The target is a sulfur reduction protein, DsrE, from Archaea; the sequence shown may be only one domain of it. The binder is a nanobody (VHH) of 116 residues. Both chains are numbered sequentially, so binder numbers do not follow an antibody scheme.

Target sequence: MKGKEEYIAVVAKDVESQFEALRVALGAVLEEHKSDLYILNHELDFDYMKKICDDCPEEFEDNLEFLTDMRGHLYSNVKENEKYNFTTLSMDEIMKKLKEYNVVIPY

Starting binder: EVQLVESGGGLVQAGGSLGLSCSASGLISEILAMGWYRQAPGKQREFVARILSSGFTDYADTVKGRFTISRDNAKNTVYLQMNSLKPEDTAVYYCSSFLSPFRYYWGQGTLVTVSS

This is the structural model for those sequences.
């Protein structure tokens, strides 16, 4: 599998996209790719997830944990997301990092 | 709901071998991954080994060449063969399973103690 790994970034730009972006990143790592998740310009909104379903906040946390166990990285330009183990980067740093991926998937 | 049951933990001398197993039972949907993690006293839980439904395996650098993960798909069971054990391998070993739709399940852990 060495040398077949793709580097993928999945980017969520609003609360409505945060769950779908994470699900796409999970799909990529399950296909033996490296996938990082970027949460831009918003704090993760677990109250929003609770409105979708009672278990959705817990599912989201499970999914974040699995993504990092699969060696995915979590990045955000919003400092408050550090409590969910995101690394905070400036937008300038993020734009530079996004150039390093084979595929960038925006949501 | 899904239950993971580990077995095989115990006390073993340094240089020895031990095999762990973990069976998933309950409302089993599609199992996407199974794996082993460990937690030593006062330390964070760390990845040990993982096997995907595709059969792809991955290992922590600290166990490569000594540990082997395998799976019996028909039994929803994952195994961890641990050889050349060191005192540093002493930990509670946790089985994990990631199922569709994307839920992560954990066993209660089994203690492995490696004495010098």
């Amino acid at each position: 599998m060495k040398g077949k790994e793709e580097y993928i970034a999945v980017v969520a730009k609003d609360v409505e996209s945060q769950f779908e972006a994470l699900r796409v990143a999970l799909g990529a790592v399950l296909e033996e790719h490296k996938s990082d998740l970027y949460i831009l310009n918003h704090e993760l909104d677990f109250d929003y997830m609770k409105k979708i379903c009672d278990d959705c906040p817990e599912e989201f946390e499970d999914n974040l944990e699995f993504l990092t166990d699969m060696r995915g990285h979590l990045y955000s330009n919003v400092k408050e997301n550090e409590k969910y183990n995101f690394t905070t980067l400036s937008m300038d740093e993020i734009m530079k990092k996004l150039k390093e991926y084979n595929v960038v998937i925006p949501y | 709901e899904v239950q993971l049951v580990e077995s095989g933990g115990g006390l073993v001398q340094a240089g020895g071998s031990l095999g762990l197993s973990c069976s998933a039972s309950g409302l089993i949907s599609e199992i996407l991954a199974m794996g082993w993690y460990r937690q030593a006293p006062g330390k964070q839980r760390e990845f040990v080994a993982r096997i995907l439904s595709s059969g792809f395996t991955d290992y922590a650098d600290t166990v490569k060449g000594r540990f082997t993960i395998s799976r019996d798909n028909a039994k929803n069971t994952v195994y961890l063969q641990m050889n050349s054990l060191k005192p540093e391998d002493t930990a509670v070993y946790y089985c994990s399973s990631f199922l569709s739709p994307f839920r992560y399940y954990w066993g209660q852990g089994t203690l492995v103690t490696v004495s010098s």

The site lies mostly on target helices, with a few loop residues at its edges. Its greasy part is formed by L26, L30, F66 and M70. Around these sit many acids, including E31, E32, D55, E59, D62, E65 and D69, while R23 and R71 supply positive charge. The starting binder meets this surface with all three CDRs and some framework residues: Y37 contacts target D69, and R45 forms a salt bridge with target E65.

The binding outcomes below are judged from predicted structures of the complex; like the structures, they are computed, not measured. "The template" means the best design so far, beginning with the starting binder. A variant that is predicted to improve on it becomes the new template; otherwise the template stays as it is.

Variant 1: L52S + D58N

Sort L52S + D58N into one of three bins: stronger binder, weaker binder, or no change.

Result: Weaker binder, by a large predicted margin. The template stays. Both positions are in CDR2. In the template, L52 packs against target M70 and D58 forms a salt bridge with target R71. The variant's model is too uncertain to show what S52 and N58 do instead. A likely reason for the loss is that serine offers little greasy surface to M70 and neutral asparagine cannot pair with R71's charge, though the two swaps cannot be separated.

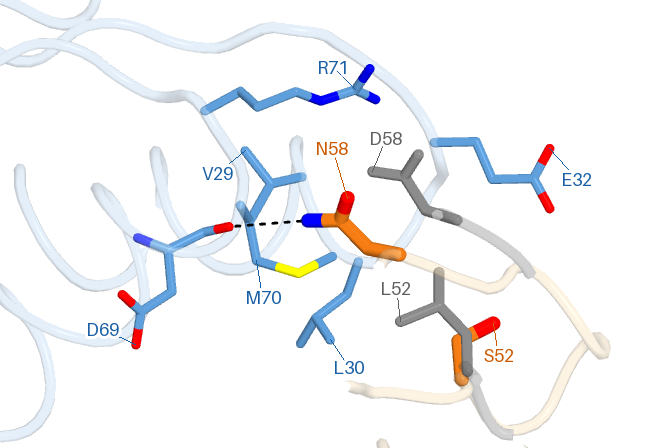
Close-up of L52S and D58N, with the old side chains gray, the new ones orange and target residues including M70 and R71 blue. In every panel, a dashed line is a polar contact in that particular model; a bond that most other predictions lack is treated as absent in the text.

Variant 2: R50K + R103F

How does R50K + R103F change affinity for the target?

Result: It probably lowers it. The template stays. In CDR2, R50 hydrogen-bonds through its side chain to the backbone of target D69 and packs on M70, with the like charge of R71 nearby; K50 keeps only the M70 packing. In CDR3, R103 packs on target E59 and pairs with D62, whereas F103 rests against D55. The binding pose also shifts, and Y104 loses its hydrogen bonds to D62 and D69. New greasy contacts, such as L52 and F98 on target L30, do not appear to compensate. Phenylalanine has no charge to offer the acids around position 103, which may be part of the problem.

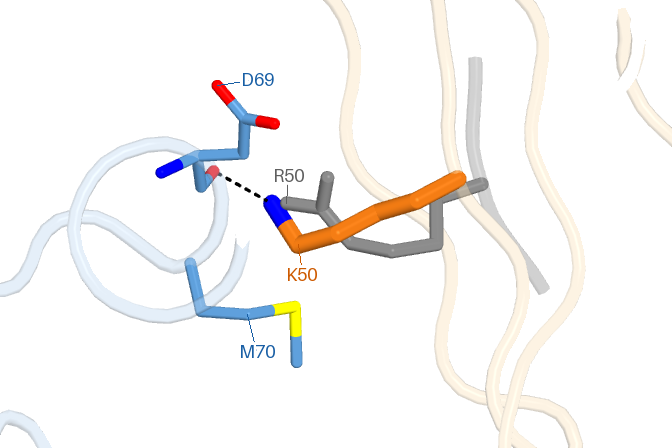
Close-up of R50K, with target residues D69 and M70.

Variant 3: D58E + F102Y

Report the expected binding outcome of D58E + F102Y relative to the template.

Result: Likely improved. This variant becomes the template. In CDR2, D58's salt bridge with target R71 gives way to only a light touch from E58 in this model. In CDR3, Y102 packs on target R23 and L26, just as F102 does. These contacts do not explain the predicted gain, and the pair leaves open which swap matters.

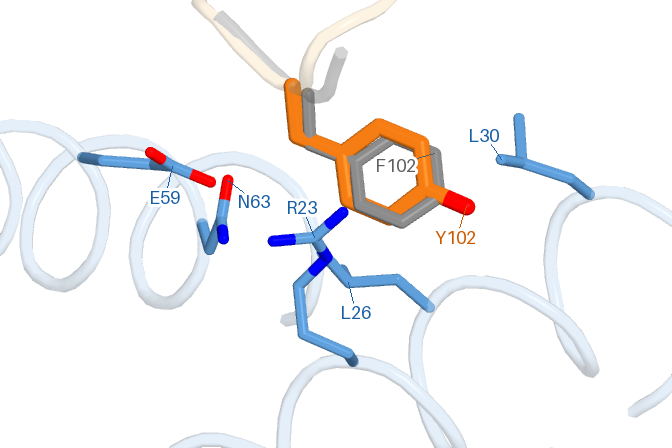
Close-up of F102Y, with target residues including R23 and L26.

Variant 4: R50N + S54R + Y104R

If you tried R50N + S54R + Y104R in the binder, what outcome for binding would you anticipate?

Result: An improvement, by prediction, so all three swaps are carried forward. In CDR2, N50 keeps the packing on target M70 but gives up R50's hydrogen bond to the D69 backbone. S54 hydrogen-bonds to target E32, while R54 forms a salt bridge with E31. In CDR3, Y104 touches D62, E65, F66 and D69; R104 packs on D62 and pairs with E65. Nearby, Y37 gains a hydrogen bond to D69, but R103 loses its contacts with E59 and D62. The new arginines probably suit this acidic surface, though no single swap can be credited.

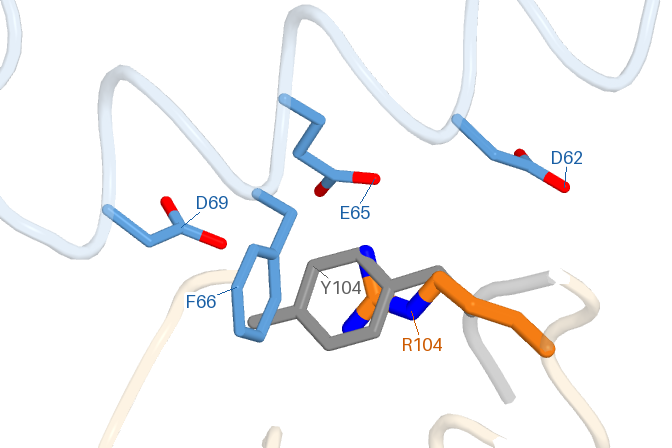
Close-up of Y104R, with target residues D62, E65, F66 and D69.

Variant 5: F98Y + R103H

True or false: the F98Y + R103H variant would outperform the template in binding the target.

Result: False; the two are predicted to tie. The template stays. Both positions are in CDR3. F98 packs on target L30, whereas Y98 packs on L26 and F66 and its side chain hydrogen-bonds to N63 and to the backbone of D62 and N63. R103 now pairs with target D55, a contact that H103 does not replace. The polar reach of tyrosine may offset the lost charge pair, but the combined result cannot confirm that.

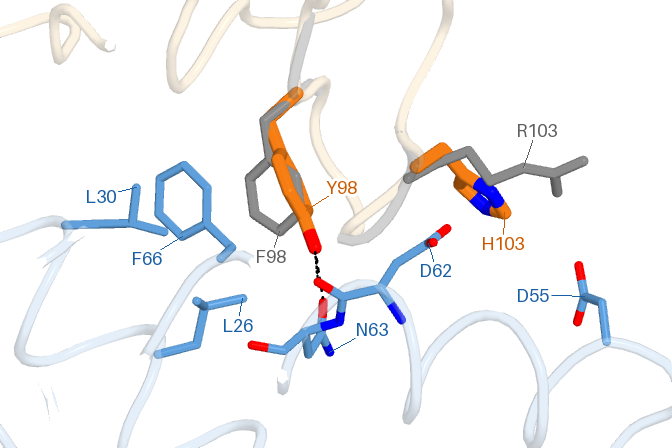
Close-up of F98Y and R103H, with target residues including L30, D55, N63 and F66.

Variant 6: R54Y + E58G

Sort R54Y + E58G into one of three bins: stronger binder, weaker binder, or no change.

Result: Weaker binder, by a large predicted margin. The template stays. Both swaps fall in CDR2. R54 forms a salt bridge with target E31, while Y54 only grazes L30, E31 and E32. E58, which in the current template packs on M70 and R71 and pairs with R71, becomes a glycine that makes no lasting contact. R104 gains packing on target F66, evidently not enough to compensate. The variant removes two charged side chains that face opposite charges, a plausible reason for so large a drop.

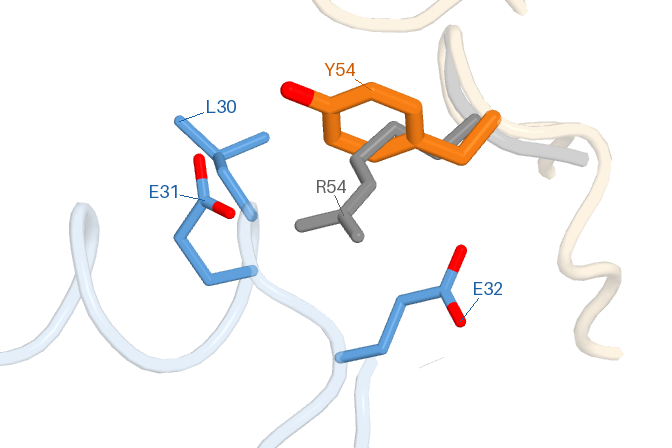
Close-up of R54Y, with target residues L30, E31 and E32.

Variant 7: L52F + Y59A

How does L52F + Y59A change affinity for the target?

Result: It probably leaves it unchanged. The template stays. In CDR2, L52 packs on target L30 and M70; F52 covers those and adds V29 and F66. Y59 meets target R71 through a backbone hydrogen bond, and A59 makes the same bond. Small rearrangements follow: F47 gains M70, while A33 loses F66. The tyrosine side chain at 59 is probably not essential, since the contact there belongs to the backbone.

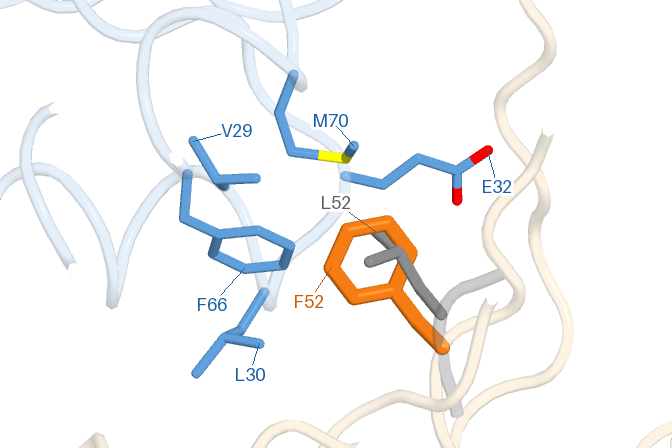
Close-up of L52F, with target residues including V29, L30, F66 and M70.

Variant 8: R54K

Report the expected binding outcome of R54K relative to the template.

Result: Likely comparable. The template stays. R54, in CDR2, forms a salt bridge with target E31, and K54 forms the same one. With only one swap made, the reading is fairly direct: a positive charge seems to be what counts here, and either basic residue supplies it.

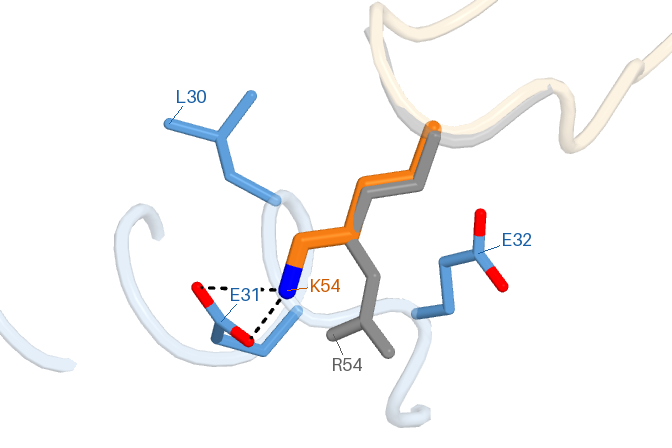
Close-up of R54K, with target residues L30, E31 and E32.

Variant 9: E58D

If you tried E58D in the binder, what outcome for binding would you anticipate?

Result: A decline, by prediction. The template stays. E58 both pairs with target R71 and packs on M70 and R71. D58 keeps the salt bridge but loses the packing. R104 gains contact with target F66, and K64 no longer sits close to the like charge of R71, yet neither change rescues the variant. Aspartate has the same charge as glutamate but is shorter, so the lost packing is the likely cost.

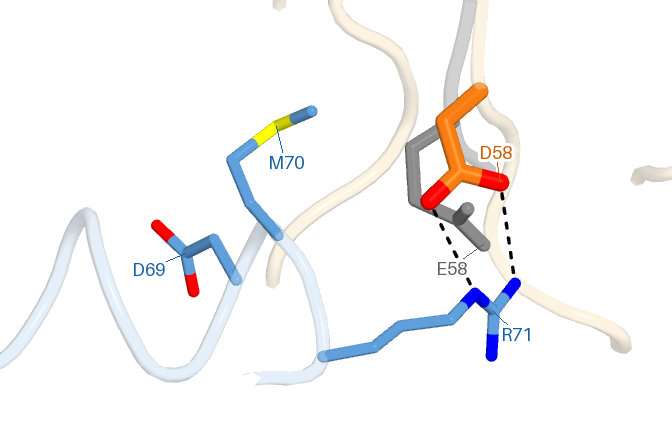
Close-up of E58D, with target residues D69, M70 and R71.

Variant 10: E58W

True or false: the E58W variant would outperform the template in binding the target.

Result: False; the two are predicted to tie. The template stays. W58 keeps E58's packing on target M70 and R71 but has no charge for a salt bridge. Around it, F56 gains packing on R71, while Y59's backbone hydrogen bond and D61's salt bridge to that same arginine disappear. The broad aromatic surface of tryptophan may make up for the missing charge. Position 58 therefore seems to tolerate more than one kind of side chain, provided it covers M70 and R71.

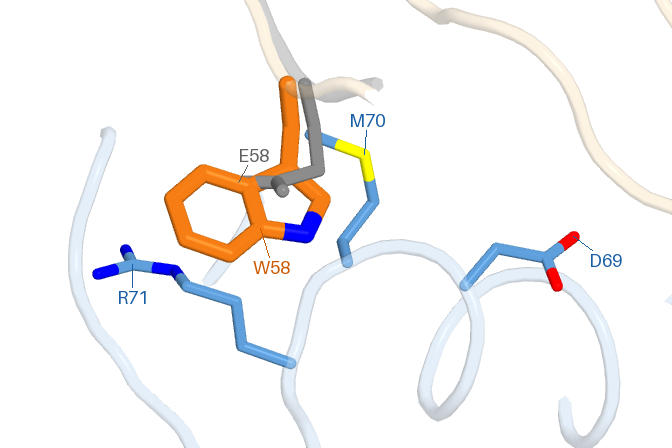
Close-up of E58W, with target residues D69, M70 and R71.

Variant 11: A33I + Y102F

Sort A33I + Y102F into one of three bins: stronger binder, weaker binder, or no change.

Result: No change is predicted, and the template stays. In CDR1, A33 packs on target F66, and the larger I33 reaches L30 as well. In CDR3, Y102 packs on R23, L26 and L30; F102 keeps the two leucines but loses R23. F98 also picks up contact with D62. Both new residues are greasy and still lie on greasy target residues, which fits a tie.

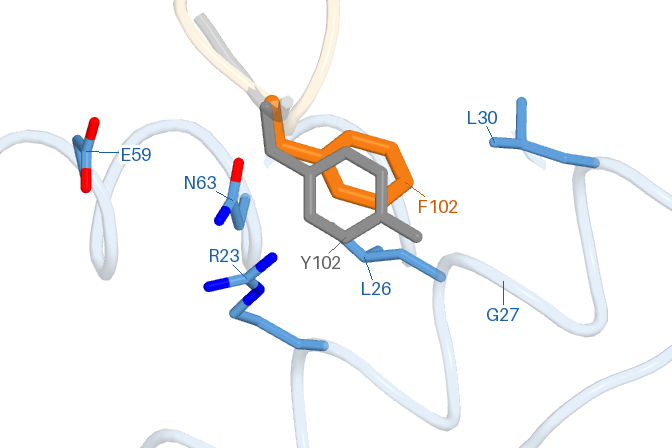
Close-up of Y102F, with target residues including R23, L26 and L30.

Variant 12: E58L + Y59L + Y102D

How does E58L + Y59L + Y102D change affinity for the target?

Result: It probably lowers it, and by a lot. The template stays. The pose shifts, and none of the three new residues keeps a dependable contact. Lost are E58's salt bridge and packing at target R71 and M70, Y59's backbone hydrogen bond to R71, and Y102's packing on R23, L26 and L30. Aspartate is small and charged, a poor substitute for an aromatic ring over two leucines, but the three swaps came together and the blame cannot be divided.

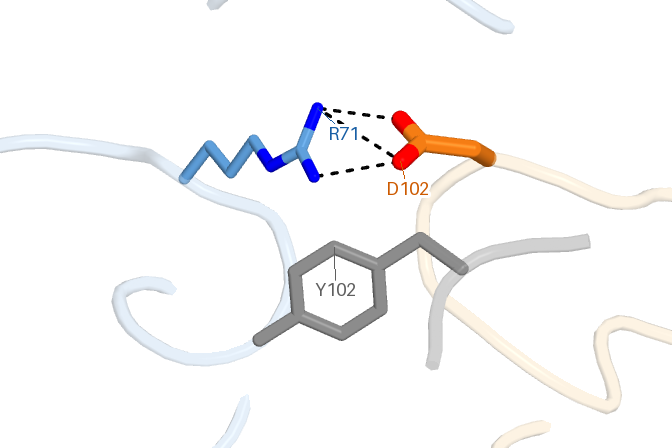
Close-up of Y102D, with the old binder laid onto the new pose and target residue R71 drawn.

Variant 13: P101S

Report the expected binding outcome of P101S relative to the template.

Result: Likely improved. S101 is carried forward. P101, in CDR3, has no lasting contact with the target, and S101 only brushes R23 and E59. The clearer changes are at its neighbors. Y102 gains a side-chain hydrogen bond to the backbone of R23, though it loses packing on L30. R104 gains a salt bridge with D62 and packing on F66. The swap works alone, so the predicted gain belongs to it, perhaps mostly through R104's positive charge meeting another acid.

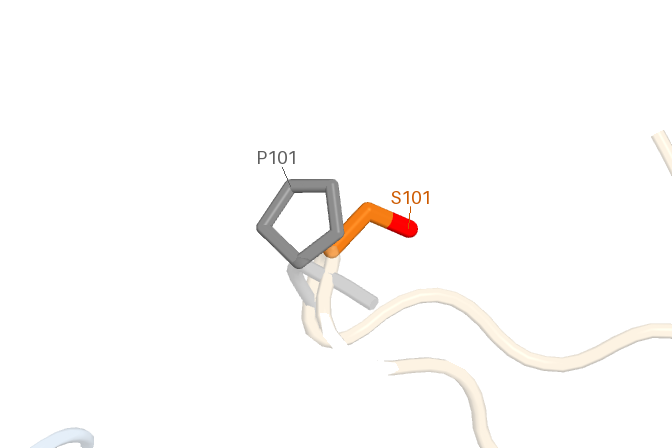
Close-up of P101S, where no target residue is close enough to be drawn.

Variant 14: G55Y + Y102N

If you tried G55Y + Y102N in the binder, what outcome for binding would you anticipate?

Result: A decline, and a large one by prediction. The template stays. In CDR2, G55 lightly touches target E32, while Y55 finds no firm contact. In CDR3, N102 packs on L26 and E59 but loses Y102's packing on R23 and its hydrogen bond to the R23 backbone. The damage spreads: R54 loses its salt bridge with E31, and F56 its backbone hydrogen bond to E32. Asparagine lacks tyrosine's aromatic ring, a likely handicap, but the pair does not show how much each swap costs.

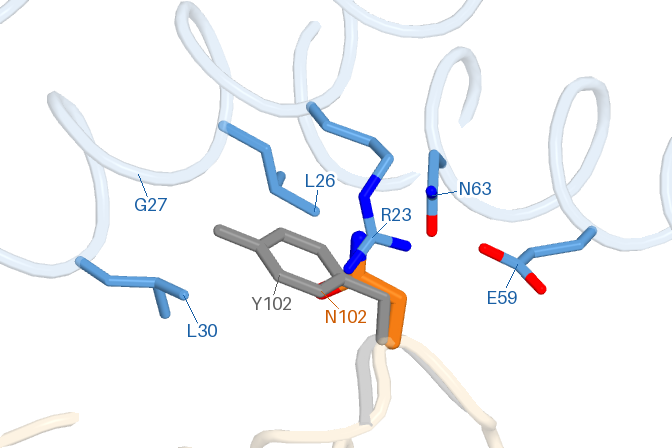
Close-up of Y102N, with target residues including R23, L26 and E59.

Variant 15: S101Y + R103F

True or false: the S101Y + R103F variant would outperform the template in binding the target.

Result: False; it is predicted to underperform. The template stays. Both positions are in CDR3. Y101 does gain packing on target G27 and L30, where S101 has only faint contact with R23 and E59. But R103's salt bridges with D55 and E59 are replaced by F103 packing on D55 and P57, and R104 loses its salt bridges with D62 and E65. The extra aromatic contact probably cannot repay so many lost charge pairs.

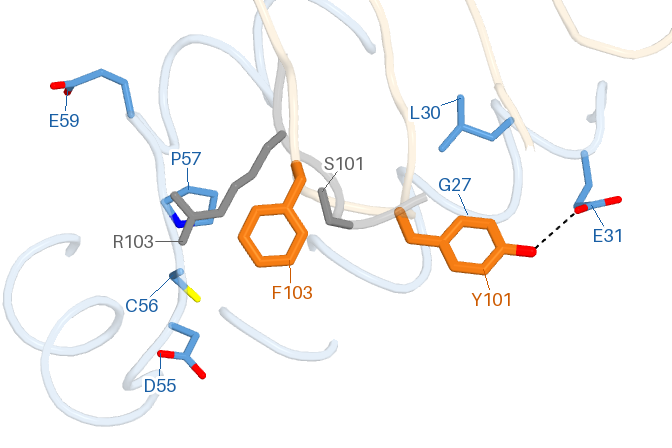
Close-up of S101Y and R103F, with target residues including L30, D55, P57 and E59.

Variant 16: L52Y + E58D + Y102H

Sort L52Y + E58D + Y102H into one of three bins: stronger binder, weaker binder, or no change.

Result: Weaker binder, by a large predicted margin. The template stays. Y52 keeps L52's packing on target L30 and M70 and adds V29. D58 keeps the salt bridge with R71 but again loses the packing on M70 and R71, as it does when swapped alone. H102 still packs on R23 and L26, trading the hydrogen bond to R23's backbone for new ones to N63. Elsewhere, A33 loses F66 and F56 loses its backbone hydrogen bond to E32. The shorter acid at 58 probably contributes, but the contacts do not fully explain so large a drop.

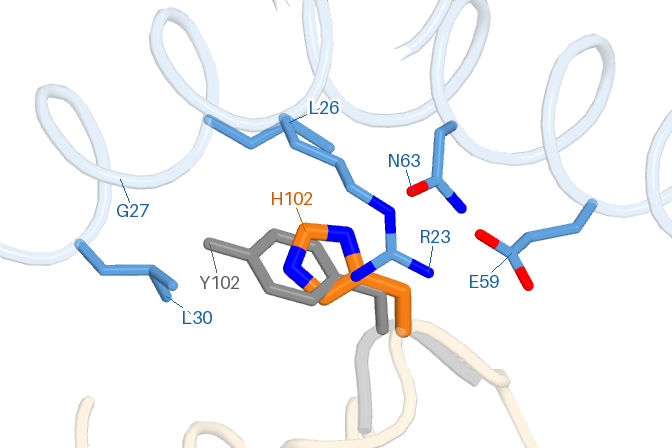
Close-up of Y102H, with target residues including R23, L26 and N63.

Variant 17: F56R + F98L

How does F56R + F98L change affinity for the target?

Result: It probably raises it, and both swaps enter the template. In CDR2, F56 packs on target E32 and M70 and makes a backbone hydrogen bond to E32; R56 keeps everything except M70. In CDR3, L98 still packs on L30 and F66 but leaves N63. G55 gains a backbone hydrogen bond to E32, and Y102 gains packing on L30 and a backbone hydrogen bond to N63, while R104 loses its salt bridge with D62. A positive side chain beside E32 is a plausible benefit, though the two swaps are not separated.

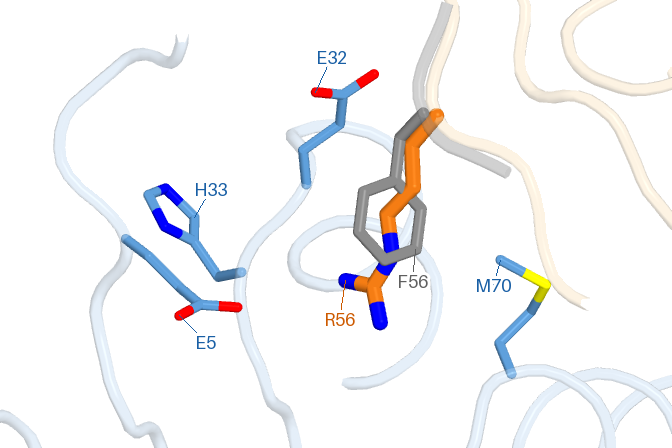
Close-up of F56R, with target residues E5, E32, H33 and M70.

Variant 18: L52I + L98F + R103P

Report the expected binding outcome of L52I + L98F + R103P relative to the template.

Result: Likely impaired. The template stays. I52 packs on target L30 and M70 just as L52 does. F98, a return to the earlier residue, keeps F66 but loses L30. P103 makes no lasting contact, so R103's salt bridge with D55 is gone. Y102 also loses its packing on R23 and L30, although R56 gains a side-chain hydrogen bond to the backbone of H33. Proline has no charge to offer D55, which may matter most, but the triple swap cannot prove it.

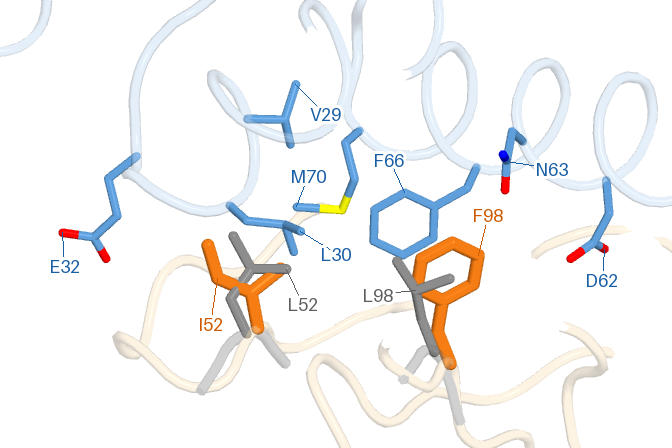
Close-up of L52I and L98F, with target residues including L30, F66 and M70.

The best design

The overall best is the template left by F56R + F98L. Relative to the starting binder it carries R50N, S54R, F56R, D58E, F98L, P101S, F102Y and Y104R, and it is predicted to bind far better.

Final binder: EVQLVESGGGLVQAGGSLGLSCSASGLISEILAMGWYRQAPGKQREFVANILSRGRTEYADTVKGRFTISRDNAKNTVYLQMNSLKPEDTAVYYCSSLLSSYRRYWGQGTLVTVSS

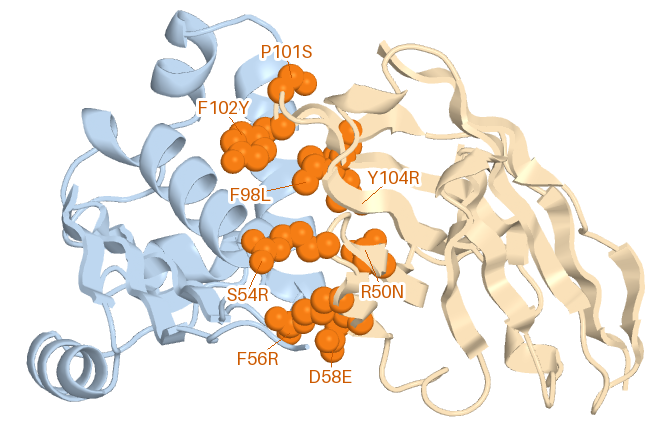
The whole final complex, with the target pale blue, the binder pale orange and the side chains that differ from the start shown as orange spheres.

What this target wants from a binder

The predictions favor greasy side chains over the target's greasy center and positive ones facing its acids. L52 and L98 cover L30, with M70 and F66 beside them. At 52, phenylalanine appears tolerated, while serine, tyrosine and isoleucine occur only in losing combinations. A33 rests on F66, and isoleucine seems acceptable there too. Position 102 favors an aromatic ring near R23 and L26: tyrosine serves well and phenylalanine appears to hold level, but aspartate, asparagine and histidine all appear in variants with large predicted losses.

Among the charged positions, 54 needs a basic residue for E31, and arginine and lysine look equivalent. R104 pairs with E65, and R56 lies beside E32; both arrived in improving combinations. R103 pairs with D55, but its value is less certain, because histidine there accompanied a tie, while phenylalanine and proline accompanied losses.

Position 58 must cover M70 and R71. Glutamate does so while pairing with R71, tryptophan does so by packing alone, and aspartate falls short. At 101, the predictions favor small serine over proline. At 59, the contact comes from the backbone, so alanine can stand in for tyrosine.

What to avoid, then, is removing charge that faces opposite charge, shortening the acid at 58, or placing a small or polar residue where 102 needs a ring. Where swaps were tried only together, these remain leads to test one at a time.